The target is a bacterial SGNH hydrolase-type esterase domain-containing protein: MPTRSASYLIDRRKILAAMALTLPLPLRSQTFTADEATLPHVVLLGDSVFDNAAYVTGGPDVVQQLRTMLSEGSQATLLAVDGHVISDVPRQLSRLPGNATHLVVSVGGNDALRASGVIERPTRSVAEALHLLAEVQERFQTAYTAMLDAVQAAARPTALCTIYDPRYPDSQRRRLIKTALALLNDVITREAFTRRLSLVDLRLLCNEDADFANPIEPSMQGGQKIAQAIAAFLYARSELQGTRVFAR

The starting design is a 70-residue minibinder: MSVDFYSDAFIDQAFGPRPGQFWRKILYIFTDDELRKLAAKLTPEQKARLLRIFANDRPYLERVRKAIAS

Modelled complex:
């Protein structure tokens, strides 16, 4: 088993030392043939944001919707599992098909649900409440960064999804959870930016109650919006450096 | 338009092809008060189905029994 550091550094150095910096411009132009528009094989990692079949009775799930948006011969593989947490994603990666071209990760909502009891803890001050939330954020960050190290070892173009705002029936719960989730989403967005990974901002895509089949799972309408954003990520040109954000 | 998570349409989806998986999420997400409100809209047949779904899952069974008993 190769070490994560050595394998990753070698592949990144090859990419960073890309012939674009050492080759004449005319020769570089000749290497962008039709082969670079190859057939995508996107792999969906994470949880029930992608594995939502059980919640969309009689209609297409996210993967089926995505497949209708792919060019002929392209593939989508679902490795995400309903109920999975951040620490499950490395095991999902062990099943990565060899011809995978792109990864999309949507995970952390179940981690947040498991930690959500923190909002009901009595505290004597705002500072104490913020301290408790910071501990939750730090544990989330530790898990999320370890997961991302494993994801990046696969050396594929990757997009990360934020955690969308749940549609709890109670408006006070919605408000409290939305506020707390901003702290976890800050981890996700900063990691995407620092690692130069693309970002799918589910908070802006799934922004209506009708986008949800229950308070935390996408409906067919929400799934369509998610699939459209993934397709946009797949067909975006790769000439630009840095994080691309898919939010509409 | 907002989705009514206490509607007949929502309940029909919850009892779709994978009701155990759907109802586990409802039990995880809903407060006891919200669950009681939802349970009040179930028919006696649906209540019996729900008890059968969780017959071998003691924590969920107890929560369902509590919600139905109100």
């Amino acid at each position: 088993m190769p070490t994560r550091s050595a394998s990753y550094l070698i592949d990144r150095r090859k990419i960073l030392a890309a012939m674009a910096l050492t080759l004449p411009l005319p020769l570089r132009s000749q290497t962008f043939t039709a082969d670079e528009a190859t057939l995508p094989h996107v792999v969906l990692l994470g949880d029930s944001v992608f594995d939502n079949a059980a919640y969309v009775t009689g209609g297409p799930d996210v993967v089926q919707q995505l497949r209708t948006m792919l060019s002929e011969g392209s593939q989508a593989t679902l490795l995400a599992v309903d109920g999975h947490v951040i620490s499950d994603v490395p095991r999902q990666l062990s099943r990565l098909p060899g011809n995978a071209t792109h990864l999309v990760v949507s995970v952390g909502g179940n981690d947040a649900l498991r930690a959500s009891g923190v909002i009901e803890r009595p505290t004597r001050s705002v500072a104490e409440a913020l301290h408790l939330l910071a501990e939750v954020q730090e544990r989330f960050q530790t898990a999320y960064t370890a997961m991302l190290d494993a994801v990046q070892a696969a050396a594929r173009p990757t997009a990360l999804c934020t955690i969308y705002d749940p549609r709890y029936p109670d408006s006070q719960r919605r408000r409290l959870i939305k506020t707390a989730l901003a702290l976890l989403n800050d981890v996700i967005t900063r990691e995407a930016f620092t690692r130069r990974l693309s970002l799918v901002d589910l908070r802006l895509l799934c922004n209506e109650d009708a986008d949800f089949a229950n308070p935390i799972e996408p409906s067919m309408q929400g799934g369509q919006k998610i699939a459209q954003a993934i397709a946009a990520f797949l067909y975006a040109r790769s000439e630009l450096q840095g994080t691309r954000v898919f939010a509409r | 338009m907002s989705v009514d998570f206490y509607s007949d349409a929502f309940i029909d989806q919850a009892f779709g092809p994978r009701p155990g998986q759907f109802w586990r999420k409802i039990l995880y997400i809903f407060t006891d008060d919200e669950l009681r409100k939802l349970a009040a809209k179930l028919t006696p047949e649906q209540k019996a189905r729900l008890l059968r779904i969780f017959a071998n899952d003691r924590p969920y069974l107890e929560r369902v029994r509590k919600a139905i008993a109100s």

The site consists mostly of target loops. Binder Phe5, Ile29 and Phe30 rest on a patch formed by target Tyr168, Pro169, Pro215 and Ile216, while binder Lys25 forms salt bridges with target Asp82 and Glu217. All structures and binding outcomes described here are computed, not measured. Each trial mutates the parent, meaning the best design so far, and is compared with it.

Q: What does I29Y do in the binder's second helix?

A: The variant is predicted to bind far more weakly. Binder Ile29 fits against target Tyr168, Pro215 and Ile216, and its backbone hydrogen-bonds to target Arg173. With tyrosine, the binder cannot be placed reliably, which suggests that the long, polar-tipped ring does not fit this niche.

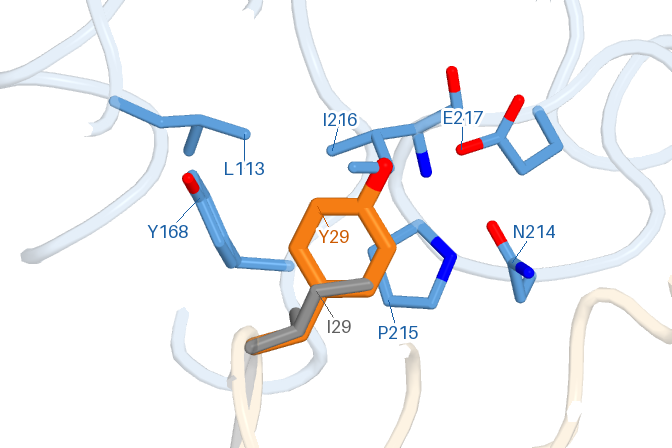
I29Y near target Tyr168, Pro215 and Ile216, with the old side chain gray, the new one orange and target residues blue. In every panel, a dashed line is a polar contact in that particular model; only those that persist from model to model count as bonds in the text.

Q: What about Y28W, one position earlier?

A: Predicted affinity is about the same, and the parent stays. Binder Tyr28 leans on target Leu113, whereas tryptophan finds no lasting partner, and binder Thr31 loses touch with target Arg173. These contacts seem to matter little in this parent.

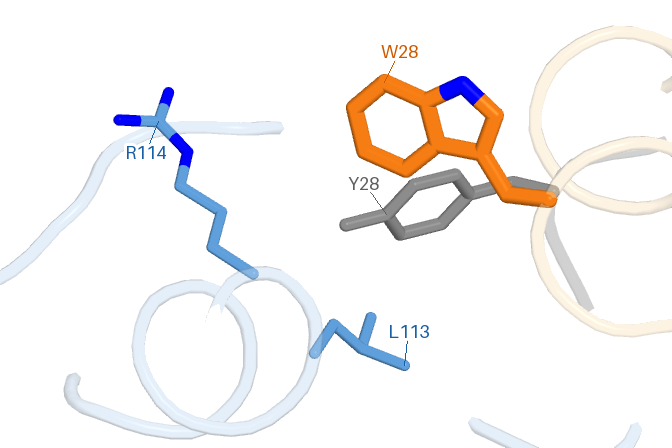
Y28W beside target Leu113 and Arg114.

Q: How do F10A, F30W and E34R fare together?

A: They come out far behind in the prediction, with no dependable binding arrangement. Alanine removes the ring lying against target Asn214, and tryptophan adds bulk by target Pro169 and Pro215. Arginine replaces a salt bridge to target Arg173 with possible repulsion. Any of these could contribute.

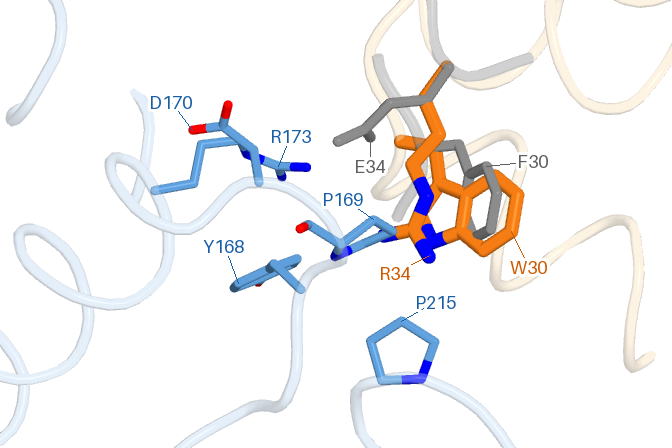
E34R and F30W near target Pro169, Asp170, Arg173 and Pro215.

Q: What happens with S2K and V3L in the opening loop, plus I29V?

A: This design is predicted to bind more tightly and becomes the parent. Binder Val3 touched target Asp209 and Ala210; the longer leucine reaches target Arg167, Asp209, Phe212 and Asn214. Binder Val29 gives up target Ile216 but keeps the other contacts of isoleucine, while Lys2 has no stable partner.

Elsewhere, binder Phe5, Phe10 and Gln13 gain contact with target Pro169, Pro215 and Tyr55, respectively, though some other contacts lapse. Leucine's reach is a plausible reason for the gain, but the trial does not separate the mutations.

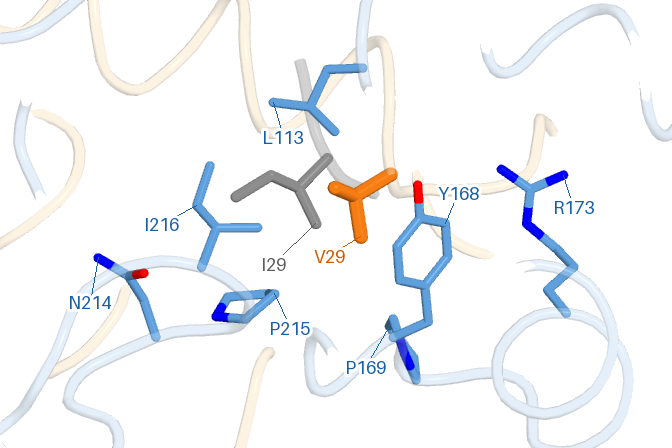
I29V among target Tyr168, Arg173, Pro215 and Ile216.

Q: What is the effect of F10H, F22T and E34M?

A: The set is computed to be strongly unfavorable, leaving the binder's position uncertain. In the parent, Phe10 covers target Asn214 and Pro215, and Phe22 covers target Tyr55 and Asn214. More polar histidine and small threonine probably replace these rings poorly. Methionine removes a like charge near target Asp170, but also the hydrogen bond to that residue's backbone.

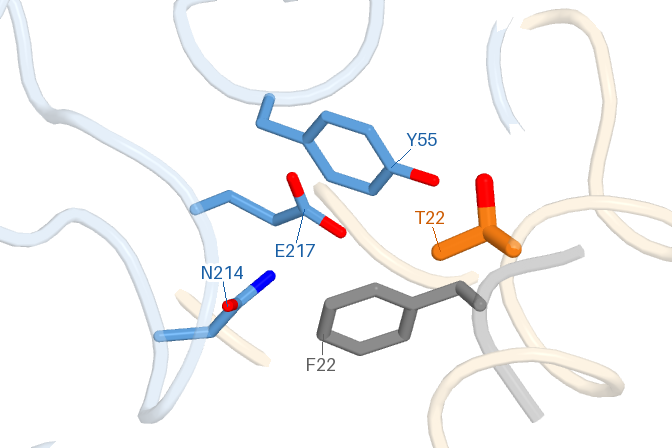
F22T near target Tyr55, Asn214 and Glu217.

Q: How does the opening loop respond to M1E, L3S and F5Q?

A: Affinity is expected to fall sharply, and no clear complex emerges. Binder Met1 only grazes the target, but Leu3 lies against target Phe212 and its neighbors, and Phe5 against target Pro169 and Pro215. Polar replacements likely sacrifice this hydrophobic packing.

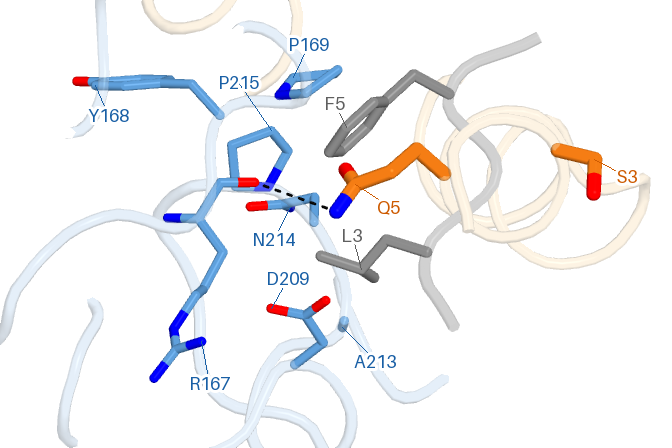
F5Q and L3S near target Arg167, Pro169, Asn214 and Pro215.

Q: What does D8P do in the first helix?

A: It comes out ahead in the prediction and is carried forward. Neither aspartate nor proline makes sustained contact with the target, although binder Gln13 now settles against target Asn214. Proline may steady the start of the helix, but the contacts alone do not explain the result.

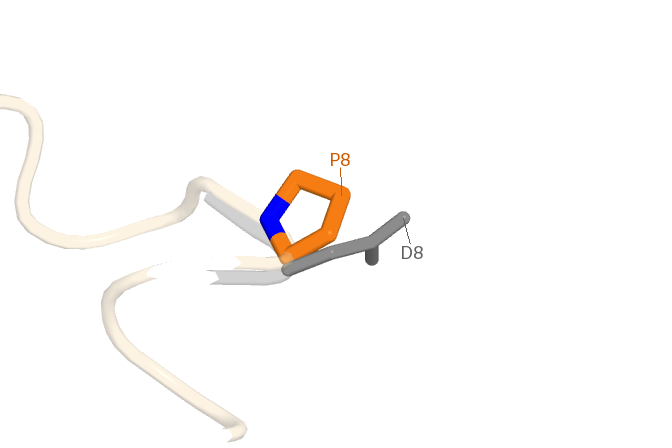
D8P, with no target residue close enough to draw.

Q: What follows from F5R, R18S and V29N?

A: Much weaker binding is predicted, with no settled placement. Serine cannot keep the salt bridges from binder Arg18 to target Asp51 and Asp82. The other mutations bring charged or polar groups to the patch around target Pro215, where shedding their water is probably costly.

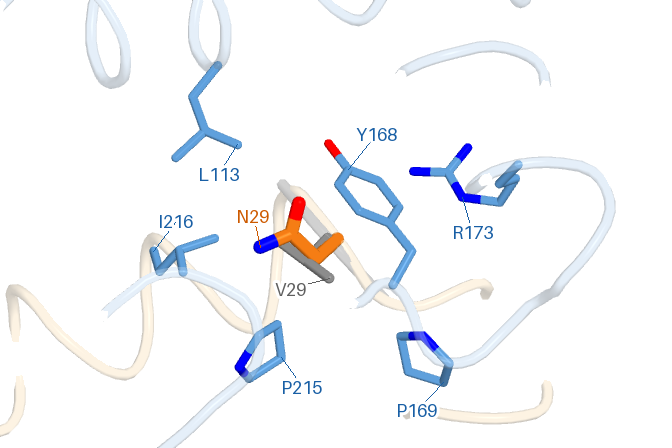
V29N near target Tyr168, Arg173 and Pro215.

Q: And from R18N, K25E and F30P?

A: These are expected to reduce affinity greatly, and the modelled complex is unreliable. Binder Lys25 hydrogen-bonds to target Ser48 and pairs with target Asp82 and Glu217, so glutamate would face like charges there. Asparagine also removes the positive charge of binder Arg18, and proline takes away the aromatic ring resting on target Pro169.

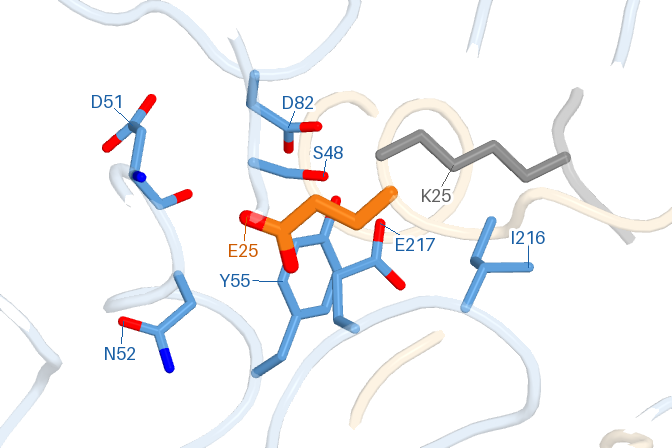
K25E near target Ser48, Asp51, Asp82 and Glu217.

Q: Where do L3V, V29Q and E34K leave the design?

A: It falls far behind in the prediction and has no well-defined position. Returning to valine shortens the side chain that reaches target Arg167 and Phe212, and glutamine puts an amide by target Tyr168 and Pro215. Lysine might suit the charge of target Asp170, but cannot accept a hydrogen bond from its backbone as glutamate can.

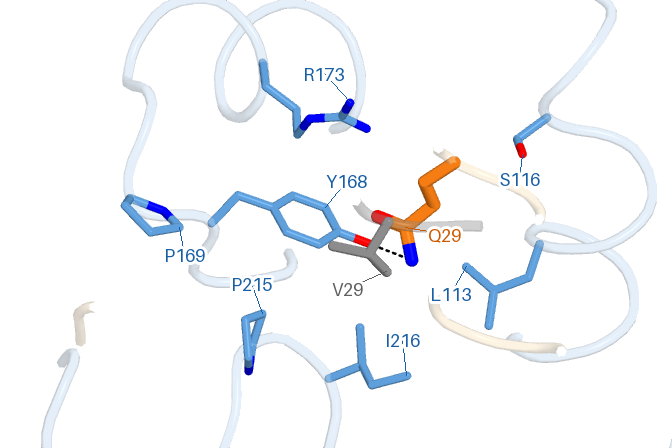
V29Q near target Leu113, Tyr168 and Pro215.

Q: How do F5L, Q13W and P17S compare with the parent?

A: The variant is predicted to bind much more weakly, and its placement is doubtful. Binder Gln13 touches target Tyr55 and hydrogen-bonds to target Asn214 and the backbone of Ala213, an arrangement tryptophan is unlikely to reproduce. Leucine offers less surface to the target prolines, and serine replaces a proline that meets target Ala54.

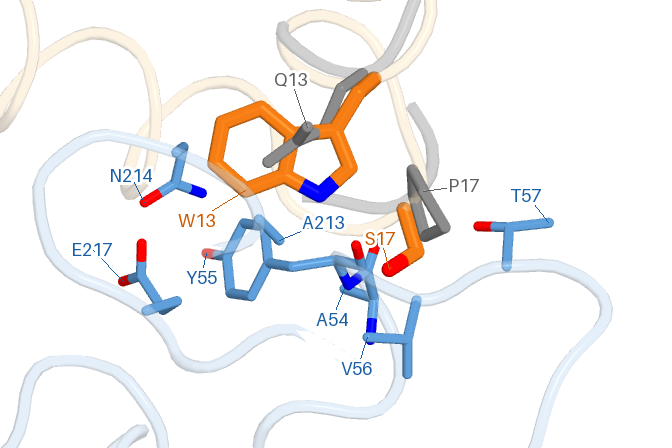
Q13W and P17S near target Ala54, Tyr55, Ala213 and Asn214.

Q: What about Q13R, Y28L and E34D?

A: Together they are computed to be highly unfavorable. Binder Arg13 keeps the hydrogen bond to target Ala213 but loses Tyr55 and Asn214. Binder Leu28 merely brushes target Leu113, whereas tyrosine lay against both Leu113 and Arg114. Binder Asp34 still touches target Pro169 but no longer bonds to the Asp170 backbone, perhaps being too short. Binder Leu3 and Phe10 lose contacts too, and gains elsewhere apparently do not compensate.

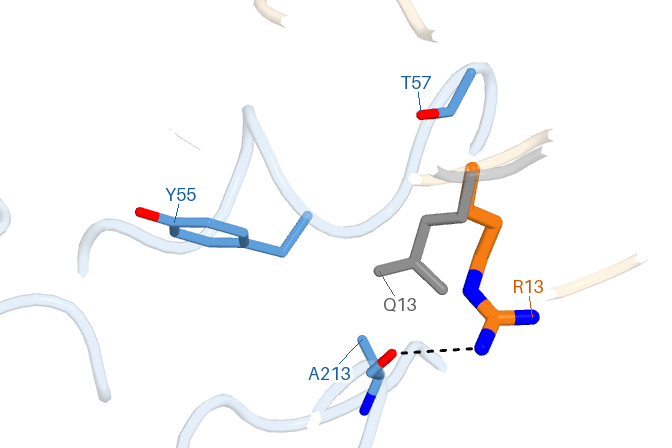
Q13R beside target Tyr55, Thr57 and Ala213.

Q: What do L3R, F10L and R18M do?

A: A large drop in affinity is expected, with no trustworthy bound structure. Arginine at binder position 3 would sit near the positive target Arg167, and leucine removes the ring over target Asn214 and Pro215. Methionine, though long, lacks the charge to pair with target Asp51 and Asp82.

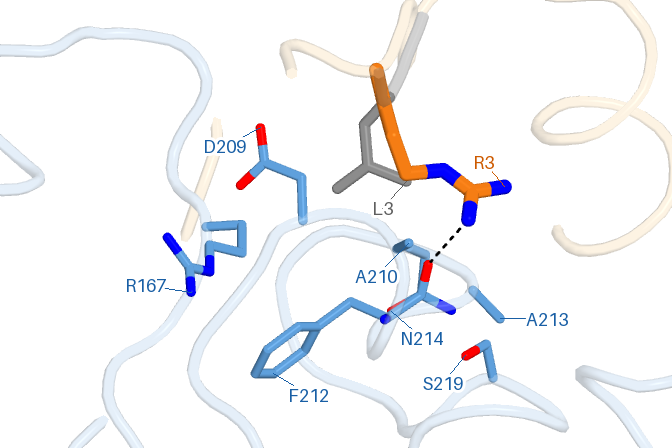
L3R near target Arg167, Asp209 and Phe212.

Q: What if F10L comes with K25S and V29L?

A: This combination comes out far behind in the prediction, its binding mode unresolved. Serine cannot make lysine's salt bridges or match its reach to target Leu113 and Ile216. Both leucines remain hydrophobic but change the shape presented to target Pro215. F10L is never tried alone, so its share is unknown.

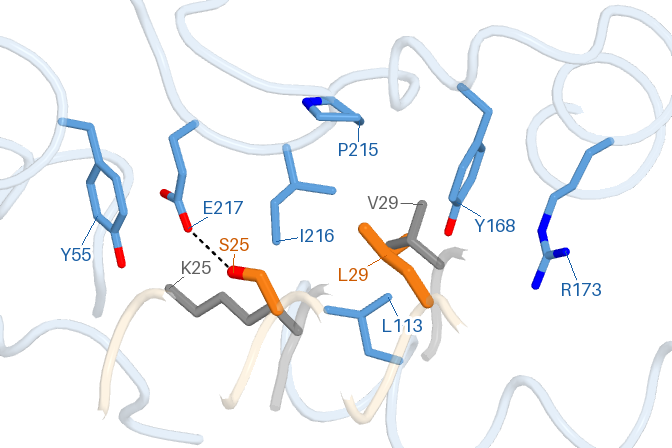
V29L and K25S near target Tyr168, Pro215, Ile216 and Glu217.

Q: How do S7G, Q21V and R52E fare?

A: They are expected to enhance affinity and are kept. Binder Val21 touches target Asp82 as glutamine did, and binder positions 7 and 52 have no persistent target contact before or after. Binder Ile26 gains target Ile216, and Gln13 shifts its packing from target Asn214 to Ala213. Binder Arg18 loses some packing but retains its salt bridges. A subtle repositioning may be responsible, though the contacts single out no mutation.

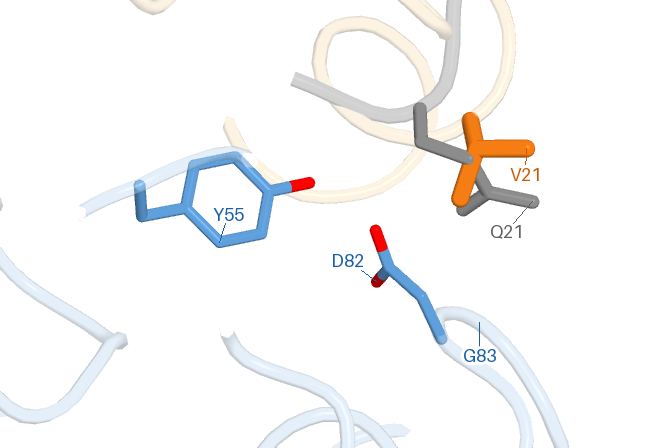
Q21V near target Tyr55, Asp82 and Gly83.

Q: Which design is best overall?

A: It carries S2K, V3L, S7G, D8P, Q21V, I29V and R52E, has a confidently modelled interface, and is predicted to bind far more tightly than the start.

Its sequence is: MKLDFYGPAFIDQAFGPRPGVFWRKILYVFTDDELRKLAAKLTPEQKARLLEIFANDRPYLERVRKAIAS

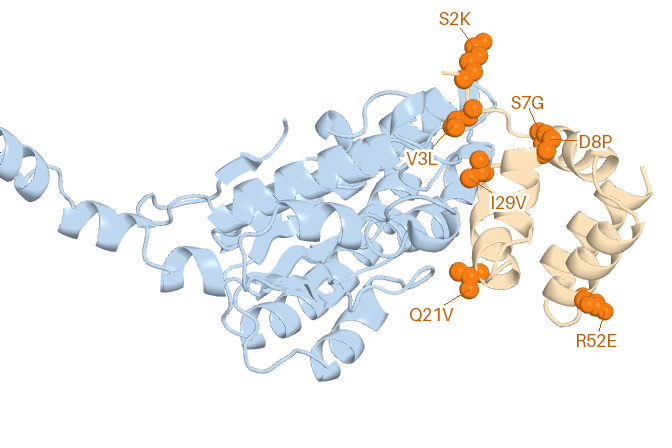
The final complex, with the target pale blue, the binder pale orange and side chains that differ from the start as orange spheres.

Q: What does this target want from a binder?

A: The predictions favor hydrophobic coverage of the target loops around Pro169, Phe212 and Pro215, supplied by binder Leu3, Phe5, Phe10, Ile26, Phe30 and a compact, branched Val29. The rings of binder Phe22 and Tyr28 cover target Tyr55 and Leu113. Among polar groups, they favor positive binder Arg18 and Lys25 facing target Asp51, Asp82 and Glu217, with binder Gln13 and Glu34 hydrogen-bonding to the target backbone. Proline is favored at binder position 8, outside the interface.

The clearest thing to avoid is tyrosine at binder position 29. The predictions also disfavor designs that make the hydrophobic positions polar, remove those positive charges, or replace binder Gln13 or Glu34, although these lessons come from combined mutations and are less certain for any single position.